# Fitting a nanobody to a DUF2288 protein

A surface that mixes oily and charged side chains asks two things of a binder. Its hydrophobic groups need close cover, while any charge that loses its water needs a new partner. The site on this target, a DUF2288 domain-containing protein from Gammaproteobacteria, posed that problem with tryptophan, proline, methionine and valine set among arginines and acidic residues.

Target sequence: MNDEERTLRARLNAETGKLEWPEVERHFARGAVVKVSASLDLVEVAARMAGDDVAAIRGWMEAGTLCRASDDDARIWGARRPLFWAVVAAPWLLVQEIEYSDAP

Starting nanobody: QVQLQESGGGLVQAGGSLRLSCAASGITFRGNALAWYRQTPGKQRERIAIILDEEIITYVDSVKGRFTISRDDAKNTMYLQMNSLIPEDTAVYYCNLISMLVTSFDSFWGRGTQVTVSS

Co-folded model of the target and the binder:
């Protein structure tokens, strides 16, 4: 891993924050939300998207662990109101639901 | 069967303007991210602008304020308005479409159009 990759990952990690559905909804309305499975490392996905790693992104999407958020997702999120870890990999907002069982 | 075609490149004097266009067949722009890249010989392609919609646009610093990306989804066409051109803007400019669906991710490229800015 070179210095540019290390710097990118550190920046993305520092920019990762918690969002609630109303904040995510604004981005969803513009088609910008990408859903990241709890099984993936959110920062790694963001770094690969920023780096245009088509093979990695396609692999995750074919596996069903990464997808563009759907109208069904929005409907479910509107009702359940989960918290998300979120980070921007322009033009996308990547979101990963925080599971309730992850509480200390 | 997806084809992207840039047009509008050419030779222009420093301080001048050009408008690049990108038209597509086999895929629609609506809902997809669109970008302009440029490349000088011996260097990697550099993404200079990306648009998802009119409120989600990002530019690299070297073109901010001088270049404007836009899209007309009804005409399936993307544009790059380039003002205040300088010799350092000389490059091949490429249209890029990023199609992200529920289960698929594809990236499509045009053949490129040469822009040459003379002093």

All structures and binding effects described here were computed, with nothing measured. Residues are numbered sequentially along each chain, not by an antibody scheme.

In the starting model, the nanobody's CDR2 loop lay against the target's Arg30, Ala32, Pro91 and Trp92, while CDR3 covered a patch around the target's Met61 and reached its Arg58 and Arg68. A script chose the mutations, and each variant was made from and compared with the incumbent, the best design so far.

## The hydrophobic contacts of CDR3 and CDR2

The first variant carried F105L in CDR3, and predicted binding was far weaker. The binder's Phe105 had rested on Val54, Ile57 and Met61 of a target helix, with a backbone hydrogen bond to the target's Arg58. The variant could not be placed reliably. Leucine is also hydrophobic, so the ring's size and flat shape probably mattered.

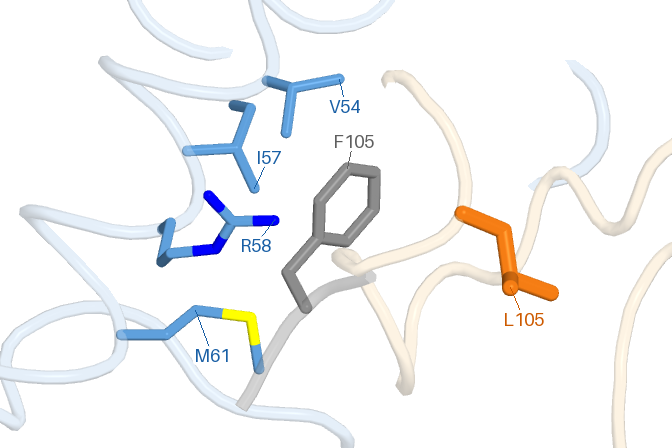
F105L laid onto the incumbent's pose, with the old side chain gray, the new one orange, and the target's Val54, Ile57, Arg58 and Met61 blue. Here and below, any dashes link polar atoms that lie close in one sampled model; the discussion ignores those that don't recur across predictions.

M100W, also in CDR3, left predicted binding about the same. The binder's Met100 had touched the target's Val34, Met61, Arg68 and Trp92. Tryptophan kept those contacts and the backbone hydrogen bond to Arg68, and also reached the target's Met49, Ile57 and Leu66. There was evidently room for a larger group, but the added contact brought no clear gain, and methionine stayed.

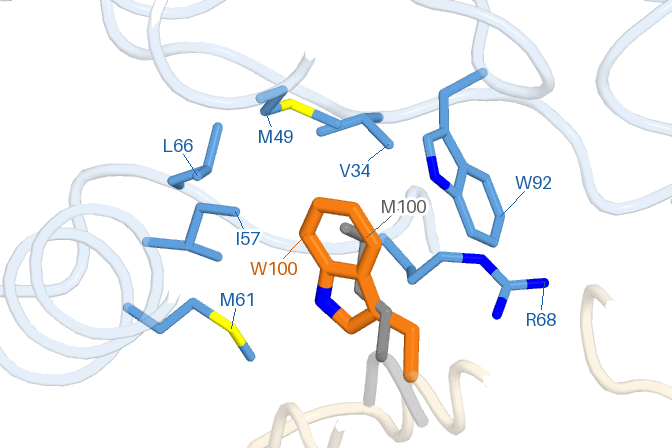
M100W among the target's Val34, Met49, Ile57, Met61, Leu66, Arg68 and Trp92.

Pairing I56M in CDR2 with M100G was predicted to destabilize the complex greatly. The binder's Ile56 had lain against the target's Arg30 and Pro91, and no dependable arrangement emerged for the variant. Removing the side chain at binder position 100 plausibly left a hydrophobic gap, although the more flexible methionine at 56 may have contributed.

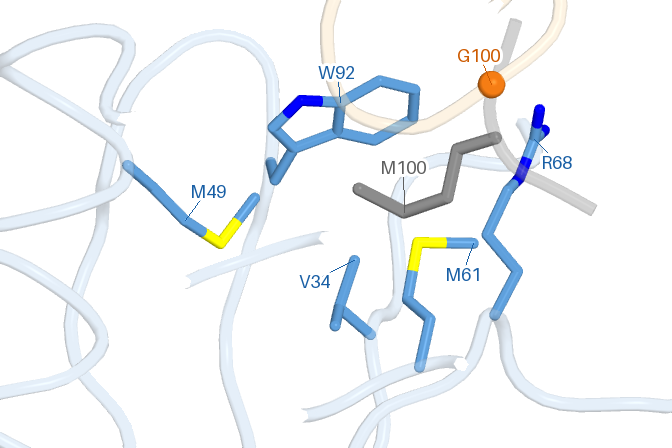
M100G with the target's Val34, Met49, Met61, Arg68 and Trp92.

With L52I and D53G in CDR2, the nanobody was much less likely to bind, by the model. Its Leu52 had fitted against the target's Ala32, Pro91 and Trp92, and its Asp53 had formed a salt bridge with the target's Arg30. The new contacts were uncertain. Isoleucine branches closer to the backbone and glycine removes the charge, so either change could have been responsible.

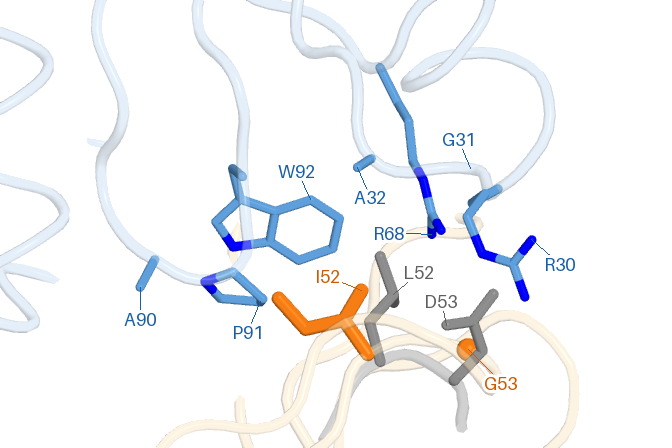
L52I and D53G laid onto the incumbent's pose, near the target's Arg30, Ala32, Pro91 and Trp92.

The predicted effect of L52G alone was strongly negative. The model found no convincing way to seat this variant, even with the binder's Asp53 intact. That pointed to the leucine side chain as an anchor, probably because it covered the target's nonpolar Ala32, Pro91 and Trp92.

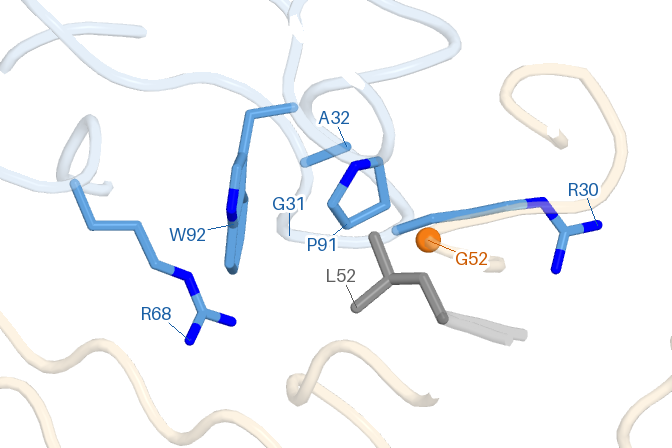
L52G beside the target's Arg30, Ala32, Pro91 and Trp92.

## Around the target's Asp52 and Pro91

S107F, in CDR3, made predicted binding far stronger. The binder's Ser107 had only grazed the target's Val54, whereas phenylalanine lay against both Val54 and Asp52. The nanobody's framework residue Tyr37 also came to rest on that aspartate, while its Asp53 stopped packing against the target's Arg30. The ring seemed to cover surface that serine was too short to reach, and this variant became the incumbent.

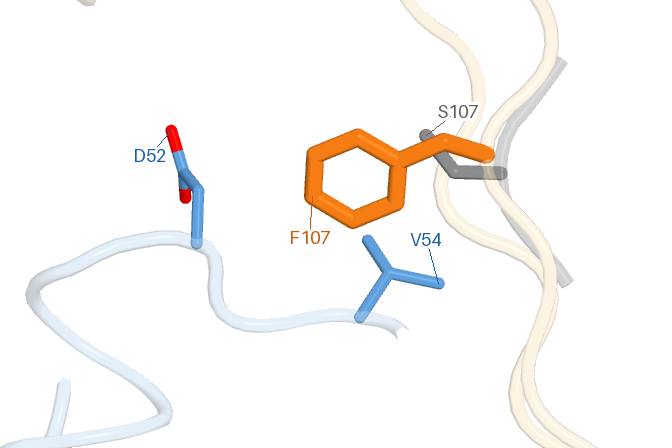
S107F next to the target's Asp52 and Val54.

Next came I50F in CDR2 with D106E in CDR3, and the modelled interface deteriorated sharply. The binder's Ile50 had touched the target's Ala90 and Pro91, and its Asp106 had made a salt bridge to the target's Arg58. No trustworthy pose remained. Both mutations kept the general chemistry but added size, suggesting a poor fit at one or both positions.

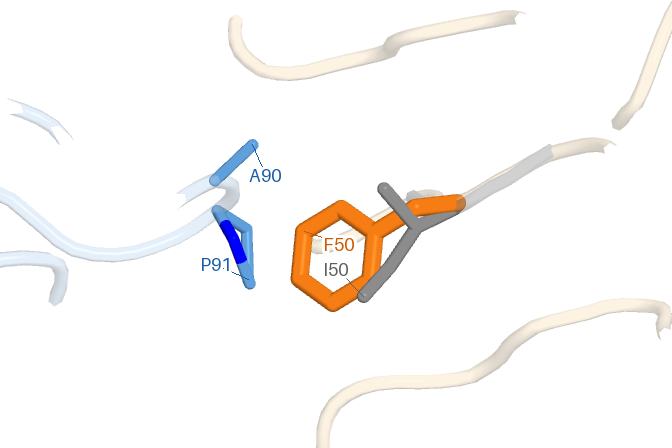
I50F laid onto the incumbent's pose, by the target's Ala90 and Pro91.

Combining G31D in CDR1 with F107K had an essentially neutral predicted effect. Binder position 31 kept its backbone hydrogen bond to the target's Arg68. The new Lys107 still touched the target's Val54 and formed a salt bridge with its Asp52, which lost its packing with the binder's Tyr37. Lysine's long chain and charge may have substituted for the ring, though its effect was not isolated. Neither mutation was kept.

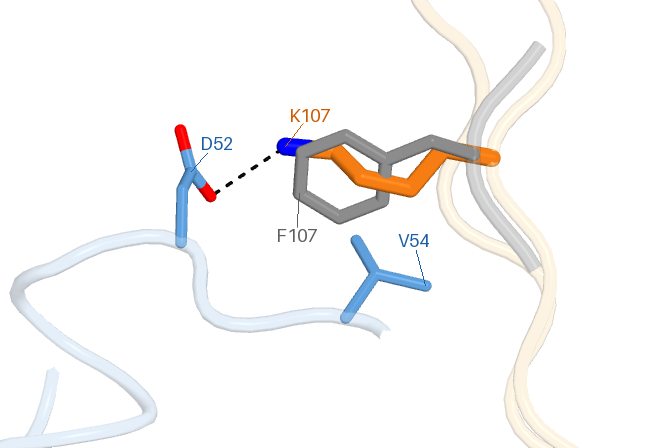
F107K with the target's Asp52 and Val54.

## Along the target's helices

The double mutation T103G and S104G was predicted to stabilize the complex. Before and after, these CDR3 positions only brushed the target, 103 at Met61 and Glu62 and 104 at Met61. The binder's neighbouring Phe105, however, gained packing against the target's Arg58. Glycine allows backbone angles that other residues resist, so the loop may have settled more comfortably. Both mutations entered the incumbent, their separate shares unknown.

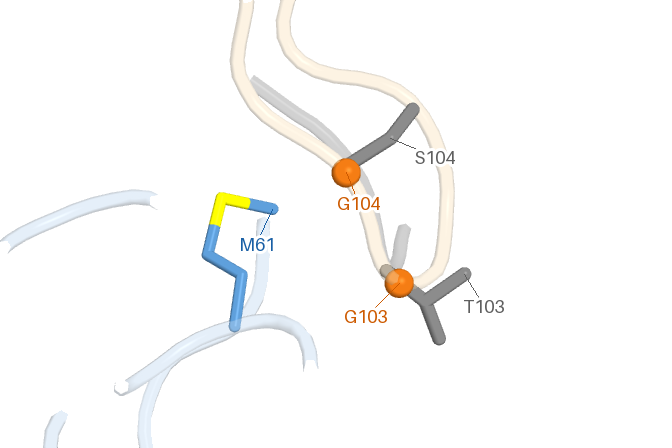
T103G and S104G near the target's Met61.

E55Y in CDR2 made no appreciable difference to predicted binding. Tyrosine still lay against the target's Arg30 but gave up the glutamate's salt bridge to it, while the binder's Arg47 gained one with the target's Asp52. The lost charge pair was apparently either dispensable or compensated, and the incumbent kept Glu55.

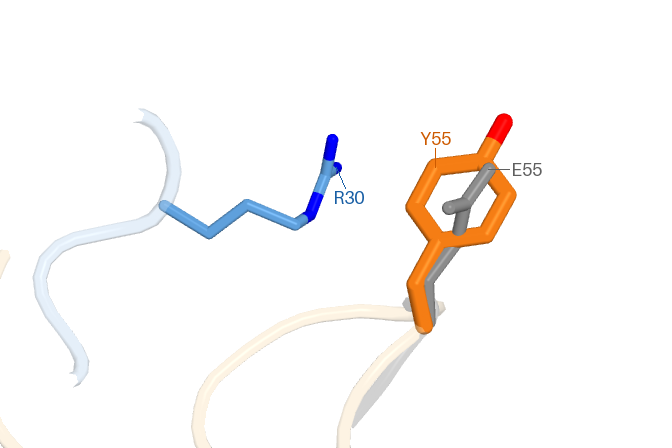
E55Y beside the target's Arg30.

Predicted binding was weaker with F107Q. Glutamine maintained contact with the target's Val54 and hydrogen-bonded to its Asp52, where phenylalanine had packed. Because both polar groups must shed water to pair, a neutral hydrogen bond may have been too little return for losing the ring.

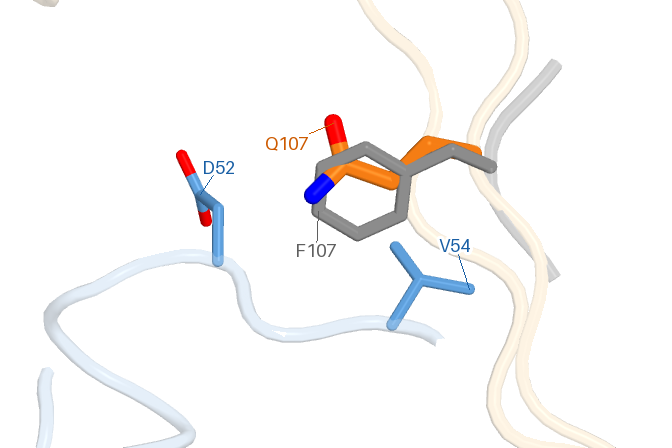
F107Q alongside the target's Asp52 and Val54.

G104P made the nanobody less likely to bind, by the model. Where glycine had skimmed the target's Met61, proline pressed against its Arg58, and the binder's Glu55 lost its salt bridge to the target's Arg30. Since E55Y had shed that bridge at no clear cost, proline's restriction of the loop backbone seemed the likelier cause.

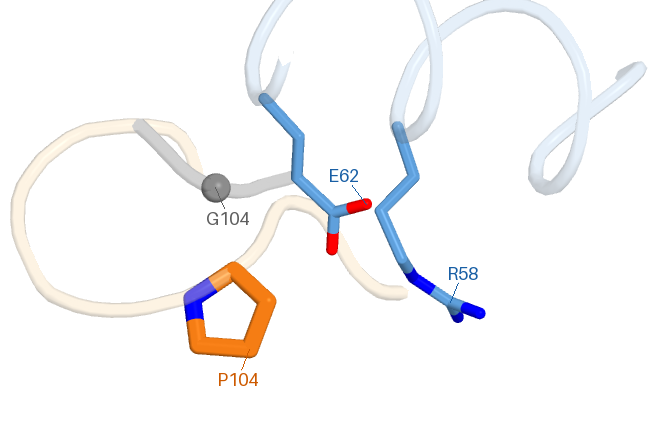
G104P with the target's Arg58 and Glu62.

For F107W, the predicted effect was negative. Tryptophan touched the target's Asp52 and Val54 just as phenylalanine had, but the binder's adjacent Asp106 lost its salt bridge with the target's Arg58. The larger ring may have nudged the loop out of place without finding any new partner.

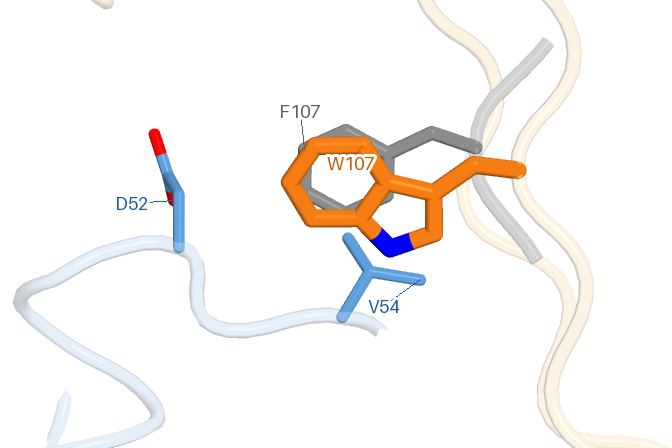
F107W against the target's Asp52 and Val54.

A variant with N32A in CDR1 and G104E was about as likely to bind as the incumbent, by the model, and was not adopted. Binder position 32 had no lasting target contact in either form, and 104 still only skimmed the target's Met61. The binder's Ala33 gained contact with the target's Pro91, while its Asp106 lost the bridge to the target's Arg58. Losing that bridge therefore did not always carry a net penalty.

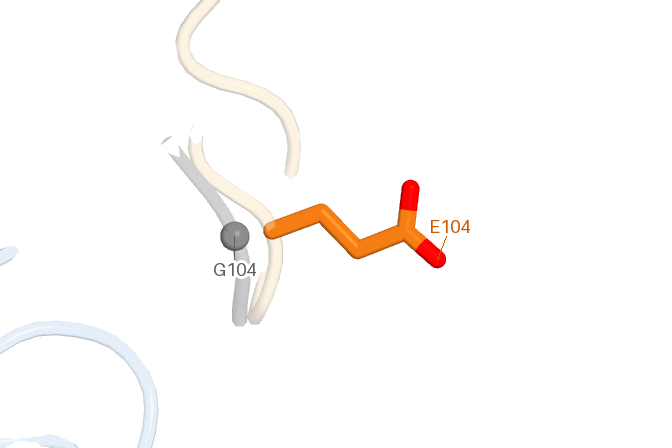
G104E, with no target residue close enough to be drawn.

## The Pro91 loop and the Met61 patch

I50Y was predicted to destabilize the complex severely. The binder's Ile50 had sat against the target's Pro91, and with tyrosine there the model could not settle on a binding geometry. A space suited to a compact aliphatic group probably could not take a long, rigid ring.

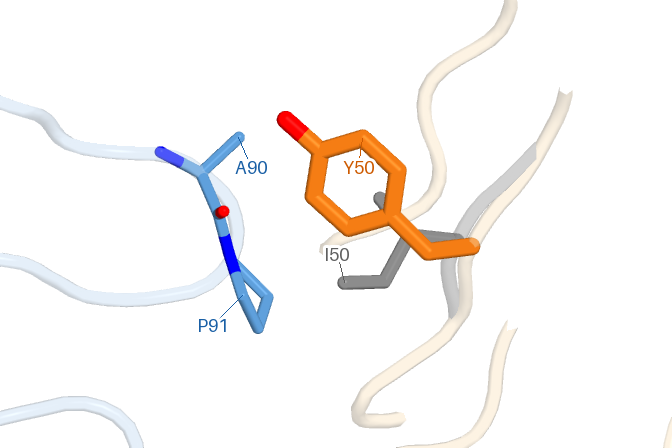
I50Y laid onto the incumbent's pose, near the target's Ala90 and Pro91.

Together, I56F in CDR2 and I98L in CDR3 gave much weaker predicted binding. The binder's Ile56 had packed against the target's Arg30 and Pro91, while its Ile98 had made only glancing contact with the target's Trp92. The variant's placement was too uncertain to read. Crowding at 56 was plausible, but a change in CDR3's shape from 98 could not be excluded.

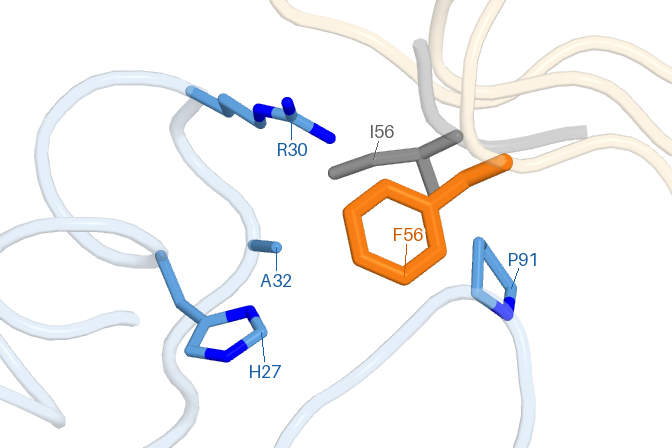
I56F among the target's His27, Arg30, Ala32 and Pro91.

With F105Y, the modelled interface improved. Tyrosine kept phenylalanine's packing against the target's Val54, Ile57, Arg58 and Met61, along with the backbone hydrogen bond to Arg58. The aromatic ring was preserved, but the unchanged contacts did not explain why adding a hydroxyl helped. This variant became the incumbent.

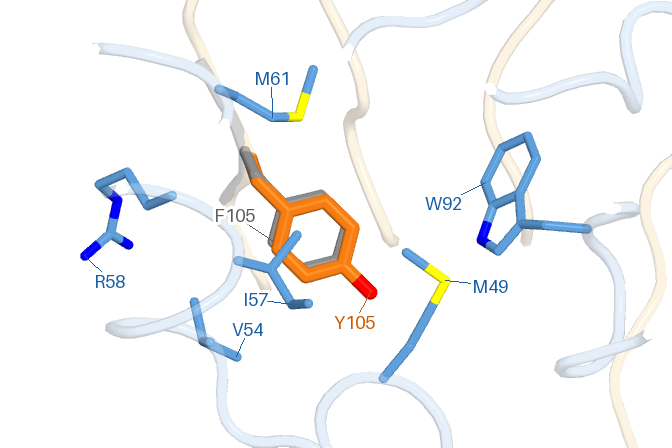
F105Y with the target's Met49, Val54, Ile57, Arg58, Met61 and Trp92.

I50F and D106E were then tried on this new background, and the predicted effect was strongly negative. This time the contacts could be read: the binder's Phe50 touched the target's Ala90 and Pro91, and its Glu106 paired with the target's Arg58, as their predecessors had. The binder's Thr58, however, lost contact with that alanine. Given the result for I50Y, the ring at 50 was the likelier culprit, though D106E was never tested alone.

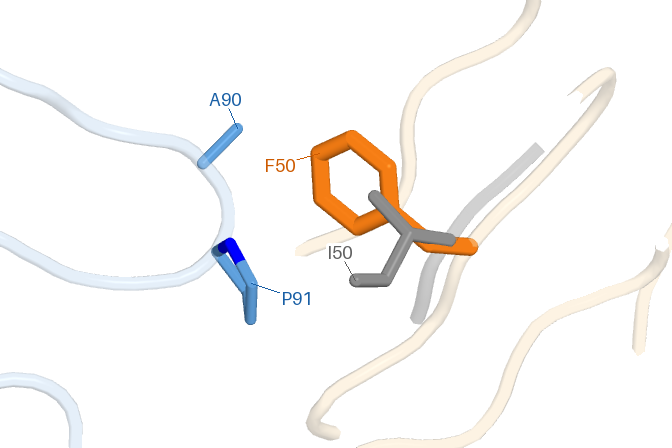
I50F beside the target's Ala90 and Pro91.

## The whole interface

The best design overall carried T103G, S104G, F105Y and S107F, all in CDR3, and its predicted binding was far stronger than that of the starting nanobody.

Final sequence: QVQLQESGGGLVQAGGSLRLSCAASGITFRGNALAWYRQTPGKQRERIAIILDEEIITYVDSVKGRFTISRDDAKNTMYLQMNSLIPEDTAVYYCNLISMLVGGYDFFWGRGTQVTVSS

Its interface was modelled with confidence and extended into the framework, where the binder's Tyr37 formed a hydrogen bond and its Arg47 a salt bridge with the target's Asp52.

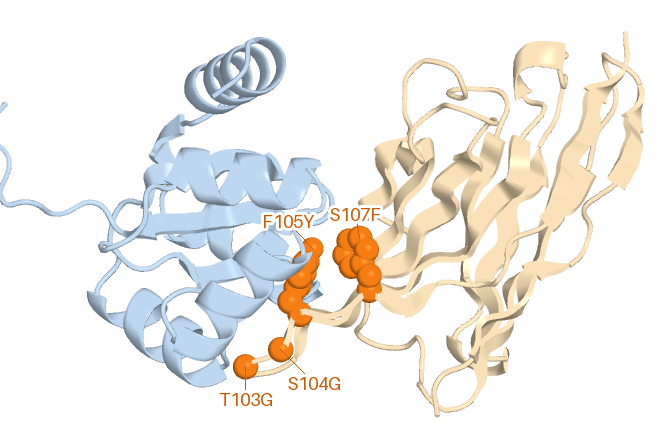
The final complex, with the target pale blue, the binder pale orange and the side chains that differ from the start as orange spheres.

Against this target, the predictions favor compact aliphatic side chains around its Pro91 and Trp92: leucine at binder position 52, isoleucine at 50 and, on evidence from paired mutations only, isoleucine at 56. Toward the target's Val54 and Met61 they favor larger groups, with methionine or tryptophan at binder position 100, tyrosine at 105 and phenylalanine at 107, where lysine may be an alternative. A glycine pair at 103 and 104 suits the connecting loop. Acidic residues at binder positions 53, 55 and 106 complement the target's Arg30 and Arg58, although the bridges from 55 and 106 appear negotiable.

The predictions argue against aromatic rings at binder position 50, glycine at 52 and probably at 100, proline at 104, leucine at 105, and glutamine or tryptophan at 107. Overall, they favor hydrophobic side chains matched in size and shape to each patch, with polar partners for the surrounding charges.